Student: The target is a lactococcin 972 family bacteriocin from Streptomyces: MRTSARRLAAIAIGGAFLVGVAPAQAAELSASTYGSSGWVSQQHAYAYAKDTKADGDPVYSQYGRENSGDYYLHNKSGSGTTAQSGSGKYIYTLTSCVSLDWQPDTCSSSL

The starting binder is: MSDDDDDEFNLTGLSKEDSQLFIMLLDAIDDGILSDMSIVRAAARRIARHNPEAAEGLLRFAREAS

In silico complex, binder last:
């Protein structure tokens, strides 16, 4: 059994259990605070930043990639929208934040 | 994804303070609060000592917003 044989993993995981439900494997790291939700998926290659509150504040995710460095993903597109990073090296840490005027940003715990 | 790639920035090598400066300036530019390119250029010169690609990204973001 090869782990790189994605067809086998998809058959075992995705099939009958994906009826209107987001699979657990879609979020390999997940962090949130009031107004911002961030996650990592697709074998730790992608980071996401979702704006979850209609208050006009932009949101962002901060994450570290192994053997690369520190990254920032900005989402200014408004409530209900999600930004996606490019594909990259394995993401091993994640923080989700809301950018606030006149006060320190509100951030999740770092994972 | 091609339409969101321009929102990801590599800040490797920046101090915590310089990373926060980058984030604050990007958000101020995006909100329309900051349009003075002399302030943005000064910050970019400081950032460029440690991460020239991040500095260039900040300048590009500011030009496209104006």
């Amino acid at each position: 059994m090869r782990t790189s044989a994605r067809r086998l993993a998809a058959i075992a995981i995705g099939g009958a259990f994906l009826v209107g439900v987001a699979p657990a494997q879609a979020a390999e790291l997940s962090a949130s605070t009031y107004g911002s939700s961030g996650w990592v998926s697709q074998q730790h290659a992608y980071a996401y930043a979702k704006d979850t509150k209609a208050d006009g504040d932009p949101v962002y995710s901060q994450y570290g990639r192994e053997n690369s460095g520190d990254y920032y993903l900005h989402n200014k597109s408004g409530s209900g929208t999600t930004a996606q990073s490019g594909s990259g090296k394995y993401i091993y840490t994640l923080t989700s934040c809301v950018s606030l005027d006149w006060q320190p940003d509100t951030c999740s715990s770092s994972l | 994804m091609s339409d969101d790639d321009d929102d990801e920035f590599n800040l490797t090598g920046l101090s915590k303070e310089d990373s926060q400066l980058f984030i604050m300036l990007l958000d101020a530019i995006d909100d329309g609060i900051l349009s003075d390119m002399s302030i943005v250029r000064a910050a970019a010169r400081r950032i460029a000592r440690h991460n020239p690609e991040a500095a260039e990204g900040l300048l590009r973001f500011a030009r496209e917003a104006s």

Every structure and effect on binding here is a computational prediction, not a measurement.

What is the expected outcome of F22E with D27K? Binder Phe22 rests against target Tyr72, and binder Asp27 hydrogen-bonds to target His74 and Ser99.

Tutor: Binding is likely to be greatly impaired. The variant cannot be placed reliably on the target. Both mutations may remove useful contacts, but their effects cannot be separated here.

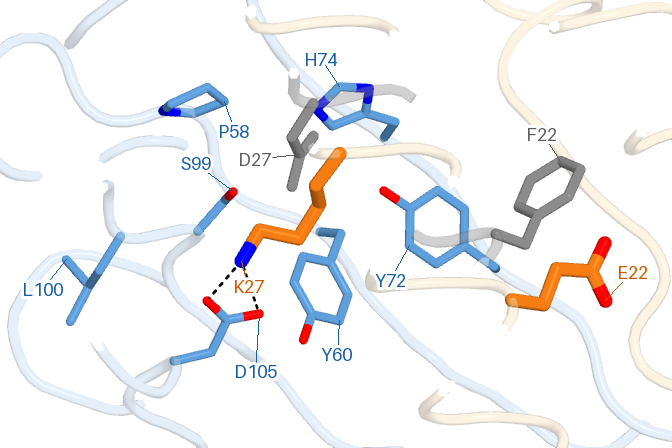
F22E and D27K near target Tyr72, His74 and Ser99, with old side chains gray, new ones orange and target residues blue. In every panel, a dashed line is a polar contact in that particular model; a bond that most other predictions lack is treated as absent in the text.

Student: Should we expect E8Y to help? Binder Glu8 forms a salt bridge with target Arg65 and hydrogen-bonds to Tyr63 and the Gly86 backbone.

Tutor: No, expect a steep decline. No dependable binding arrangement emerges, probably because a bulky, neutral tyrosine cannot replace the carboxylate in that polar network.

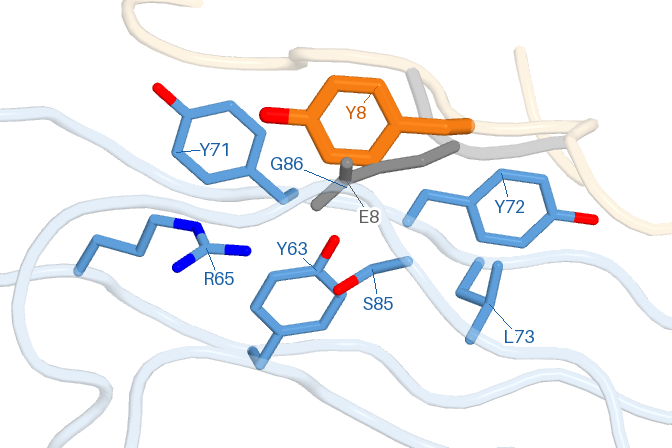
E8Y beside target Tyr63, Arg65 and Gly86.

Student: Does D7Y make a better or worse binder? Binder Asp7 shares a backbone hydrogen bond with target His74.

Tutor: Neither; it is predicted to be comparable, so the starting design stays. Tyrosine keeps that bond, which needs no particular side chain, and lies against target His74 and Lys76. Binder Asp30 loses its His74 contact, perhaps offsetting the gain.

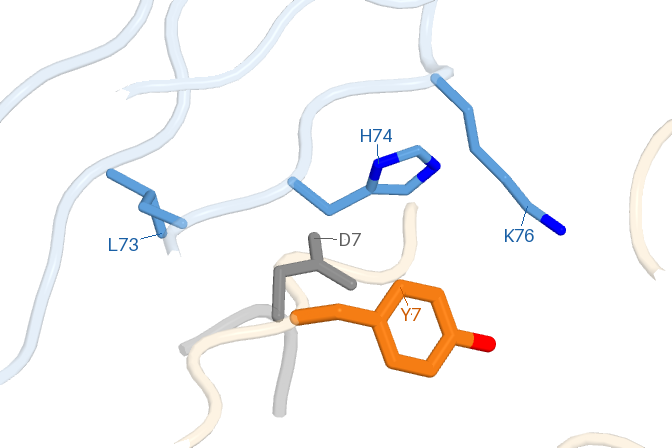
D7Y beside target His74 and Lys76.

Student: Do D5P and L11P sacrifice binding strength? Binder Asp5 only grazes target Gly86, while binder Leu11 touches target Tyr72 and bonds backbone to backbone with Asp70.

Tutor: Yes, predicted strength falls sharply, and the binder's placement becomes uncertain. Proline lacks an amide hydrogen and restricts the backbone, so it could disrupt the pairing at position 11, the first helix at position 5, or both.

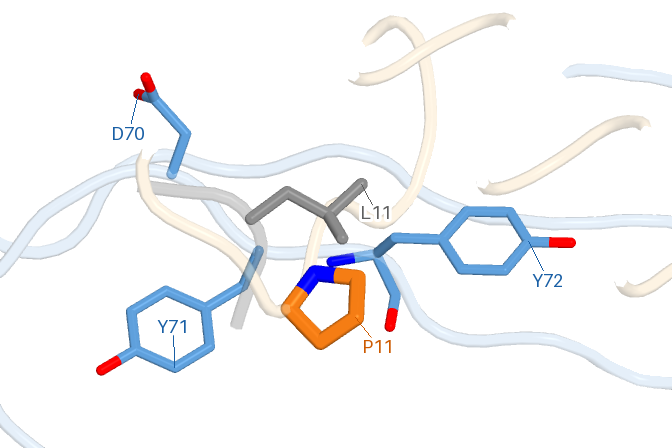
L11P laid onto the earlier design's pose, near target Asp70, Tyr71 and Tyr72.

Student: What is the outlook for F9T with D27F? Binder Phe9 meets target Tyr72 through both backbone and ring, and binder Asp27 bonds to target His74 and Ser99.

Tutor: Binding is likely impaired. There is no trustworthy structure to inspect, but losing a ring at position 9 and a polar group at 27 could each contribute.

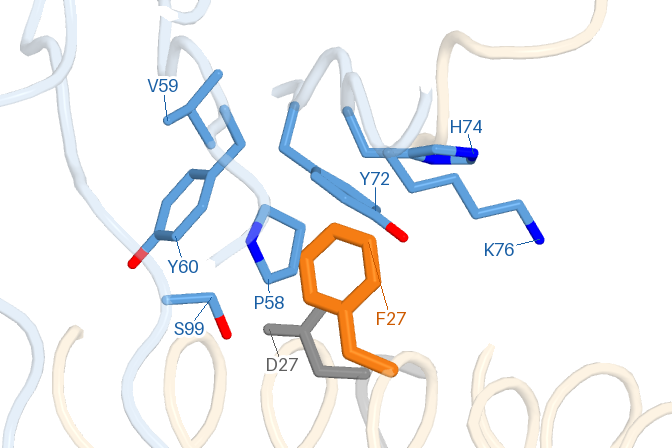
D27F near target Tyr72, His74 and Ser99.

Student: Would L26V with D27N improve the binder? Its Leu26 sits against target Tyr72 and His74, next to Asp27 and its bonds to target His74 and Ser99.

Tutor: Yes, improvement is expected, making this the best design so far. Val26 keeps both contacts, while Asn27 keeps both bonds and reaches target Pro58. Binder Asp7 gains a salt bridge to target Lys76, and binder Asp30 a hydrogen bond to His74. Removing a negative charge near target Asp101 may help, though this pair alone cannot assign the credit.

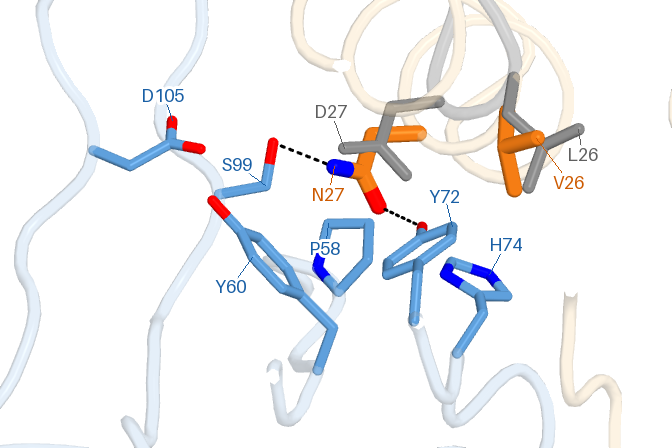
L26V and D27N near target Pro58, Tyr72, His74 and Ser99.

Student: Building on that, is E8D with I23S better or worse? Binder Glu8 pairs with target Arg65, and binder Ile23 nestles against target Tyr60, Gln62 and Tyr72.

Tutor: A worse binder is predicted. The shorter Asp8 still bonds to target Tyr63 and Gly86 but loses the salt bridge. Ser23 touches only Tyr72, and binder Phe22 loses its contact there. Reduced reach at either position could be responsible.

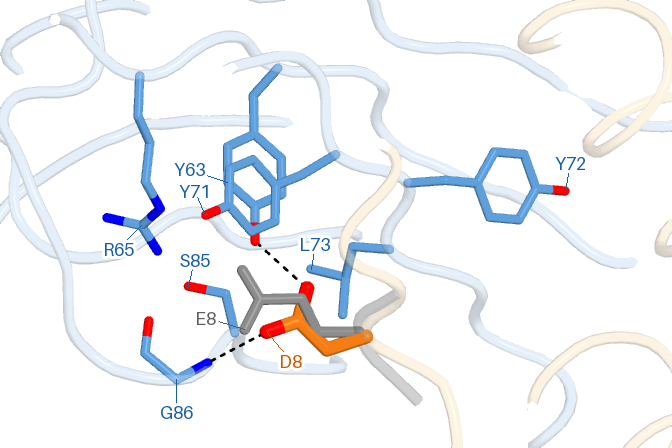
E8D among target Tyr63, Arg65, Leu73 and Ser85.

Student: Do S2Q and F9L cost binding strength? Binder Ser2 has no lasting target contact, while binder Phe9 lies on target Tyr72.

Tutor: Yes, the computed loss is large. Gln2 is likewise unengaged, and Leu9 keeps the backbone bond but loses the packing against Tyr72. Other contacts go too, including binder Asp7's salt bridge. The missing ring is a plausible cause, though it is not isolated here.

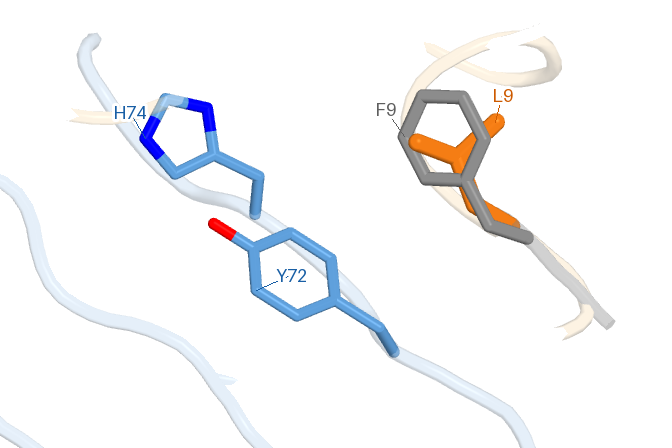
F9L beside target Tyr72 and His74.

Student: How should F22Q alone compare with the best design so far? It replaces the binder's other ring on target Tyr72.

Tutor: Binding is likely much weaker. Gln22 hardly reaches Tyr72, and binder Glu8, Asn10 and Asp30 lose hydrogen bonds, despite some new packing by Phe9 and Leu11. The hydrophobic ring probably helps seat the binder's second helix and its strand together.

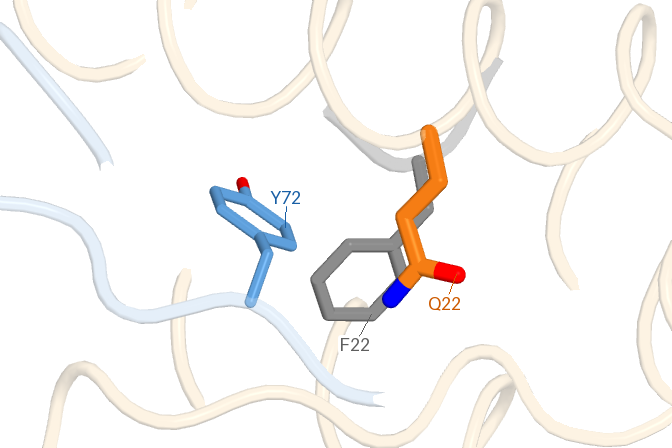
F22Q beside target Tyr72.

Student: Should we expect a gain from M1Q? Binder Met1 makes no persistent contact with the target.

Tutor: Yes, a gain is expected, and M1Q joins L26V and D27N in the best design so far. Gln1 makes no persistent contact either. Binder Phe61 now touches target Lys76, but the contacts do not really explain the result.

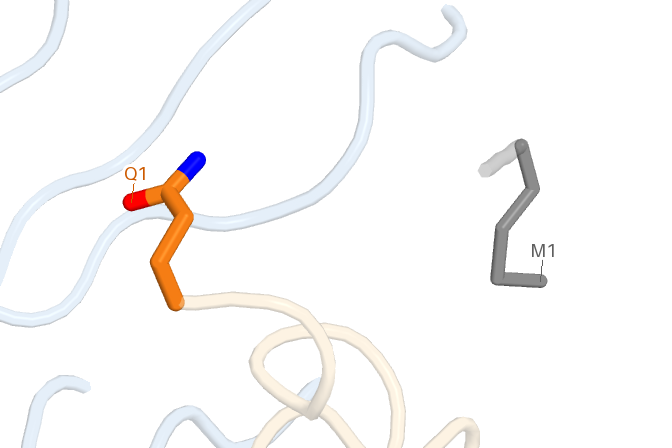
M1Q with the old binder laid onto the new pose and no target residue close enough to draw.

Student: Is the binder better or worse with the reversal N27D? Its Asn27 currently bonds to target His74 and touches Ser99.

Tutor: Worse, by the prediction, so asparagine stays. Asp27 bonds to Ser99 instead and brings its negative charge close to target Asp101. That suggests repulsion, and supports a role for D27N in the earlier gain.

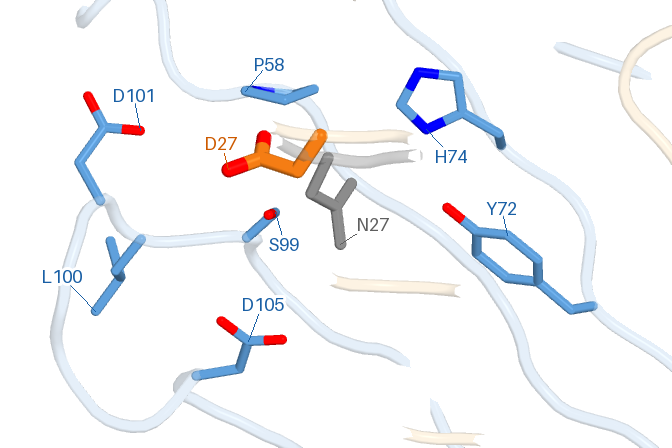
N27D near target His74, Ser99 and Asp101.

Student: Does D31K give up any strength? Binder Asp31 touches target Pro58 and lies near Asp101.

Tutor: No, predicted strength improves, and D31K is carried forward. Lys31 keeps the Pro58 contact, forms a salt bridge with target Asp101, and hydrogen-bonds to Ser99 and the Leu100 backbone. It apparently turns repulsion into attraction.

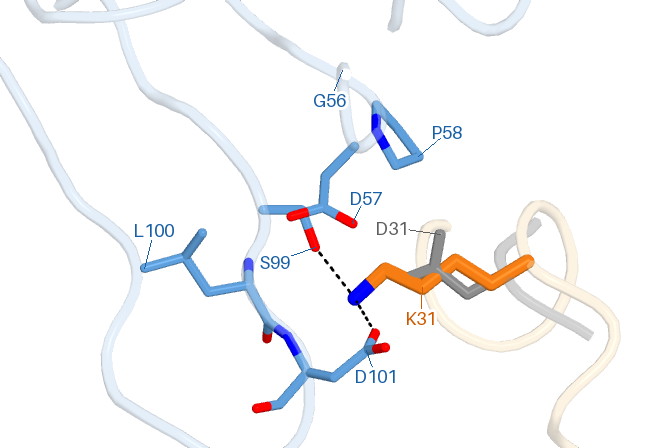
D31K beside target Pro58, Ser99, Leu100 and Asp101.

Student: What is expected from F9V alone, given binder Phe9's backbone bond and packing with target Tyr72?

Tutor: Binding is likely far poorer. Val9 keeps only the backbone bond, and binder Asp7 loses its salt bridge and Phe61 its contact with target Lys76. Valine generally suits strands, but like leucine it seems unable to cover Tyr72 as a broad ring does.

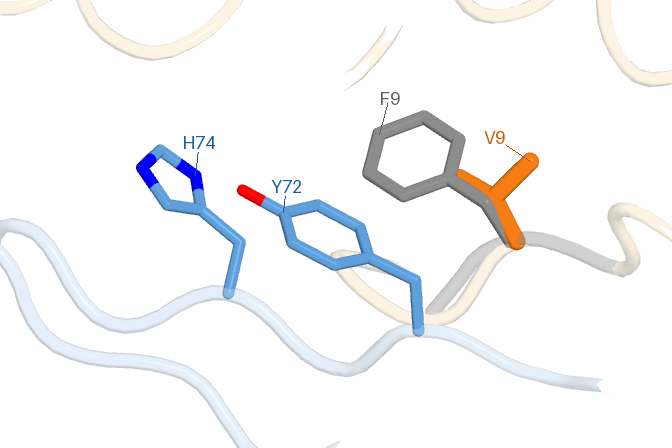
F9V beside target Tyr72 and His74.

Student: Would T12L with N27D bring improvement? Binder Thr12 touches target Gly69 and bonds to the Asp70 backbone through both backbone and side chain. Binder Asn27 now bonds to target Tyr72 and touches Ser99.

Tutor: No, expect a large decline, with no reliable fit to the target. N27D is unfavorable by itself in an earlier variant, and losing threonine's hydroxyl may add to the cost.

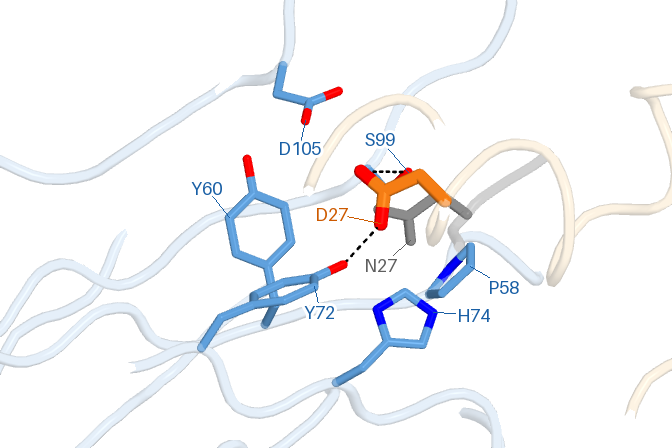
N27D near target Tyr72, His74 and Ser99.

Student: Does D30S leave the binder better or worse? Its Asp30 contacts target Pro58, His74 and Lys76, with a hydrogen bond to His74.

Tutor: Much worse, as modelled. Ser30 keeps that bond and the Lys76 contact but loses the packing against Pro58 and His74. Aspartate's greater size and its negative charge near the lysine may both matter.

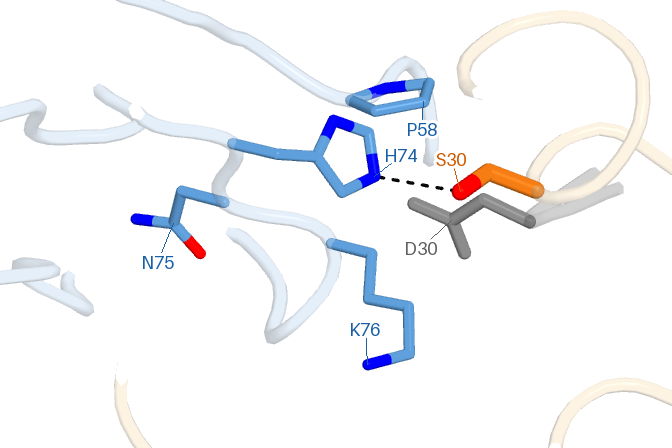
D30S beside target Pro58, His74 and Lys76.

Student: Is strength sacrificed by D30I with F61Y? Binder Phe61, like Asp30, rests against target His74 and Lys76.

Tutor: Yes, a great deal of predicted strength is lost. Ile30 touches both residues but cannot form the hydrogen bond, Tyr61 merely brushes them, and binder Val26 loses contact with His74. Either mutation could be upsetting this patch.

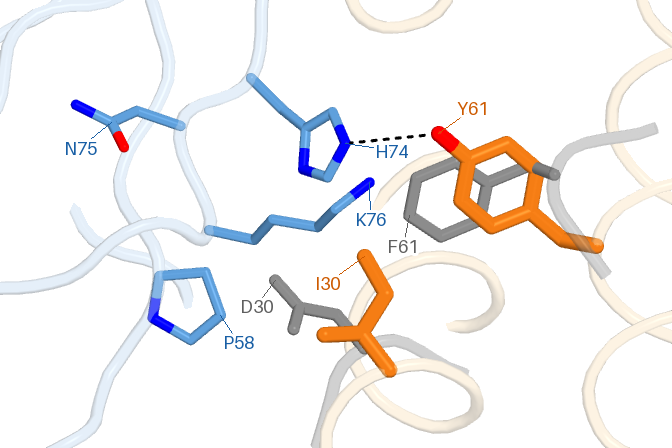
D30I and F61Y near target Pro58, His74 and Lys76.

Student: Which design is best overall?

Tutor: The one carrying M1Q, L26V, D27N and D31K. It is predicted to bind far better than the start, with a confidently modelled interface: QSDDDDDEFNLTGLSKEDSQLFIMLVNAIDKGILSDMSIVRAAARRIARHNPEAAEGLLRFAREAS

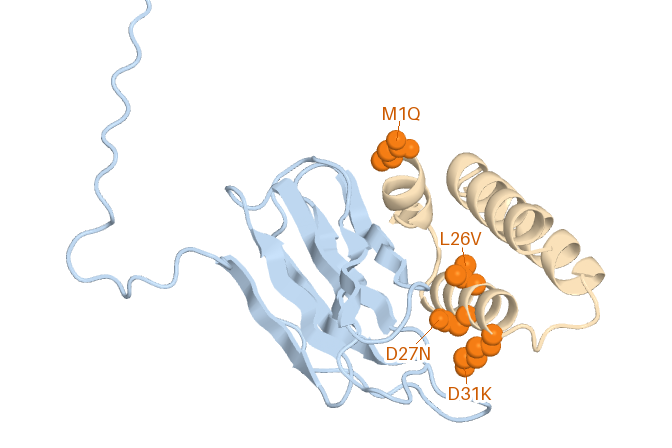
The whole final complex, with the target pale blue, the binder pale orange and side chains that differ from the start as orange spheres.

Student: What does this target want from a binder?

Tutor: The predictions favor binder residues 7 to 12 pairing their backbone with the target strand from Asp70 to His74. Along that stretch, they favor a glutamate at 8, long enough to reach target Arg65, phenylalanine at 9, and possibly threonine's hydroxyl at 12. Target Tyr72 is the hub of the packing, surrounded by the binder's hydrophobic Phe9, Leu11, Phe22, Ile23 and Val26.

Charge preferences on the binder's second helix are local: neutral asparagine at 27, aspartate at 30 beside target His74 and Lys76, and lysine at 31 facing target Asp101.

The predictions argue against acids at 27 or 31, losing the rings at 9 or 22, tyrosine at 8, and serine at 30. Proline at 11, serine at 23, isoleucine at 30 and tyrosine at 61 also look risky, though each appears only alongside another mutation.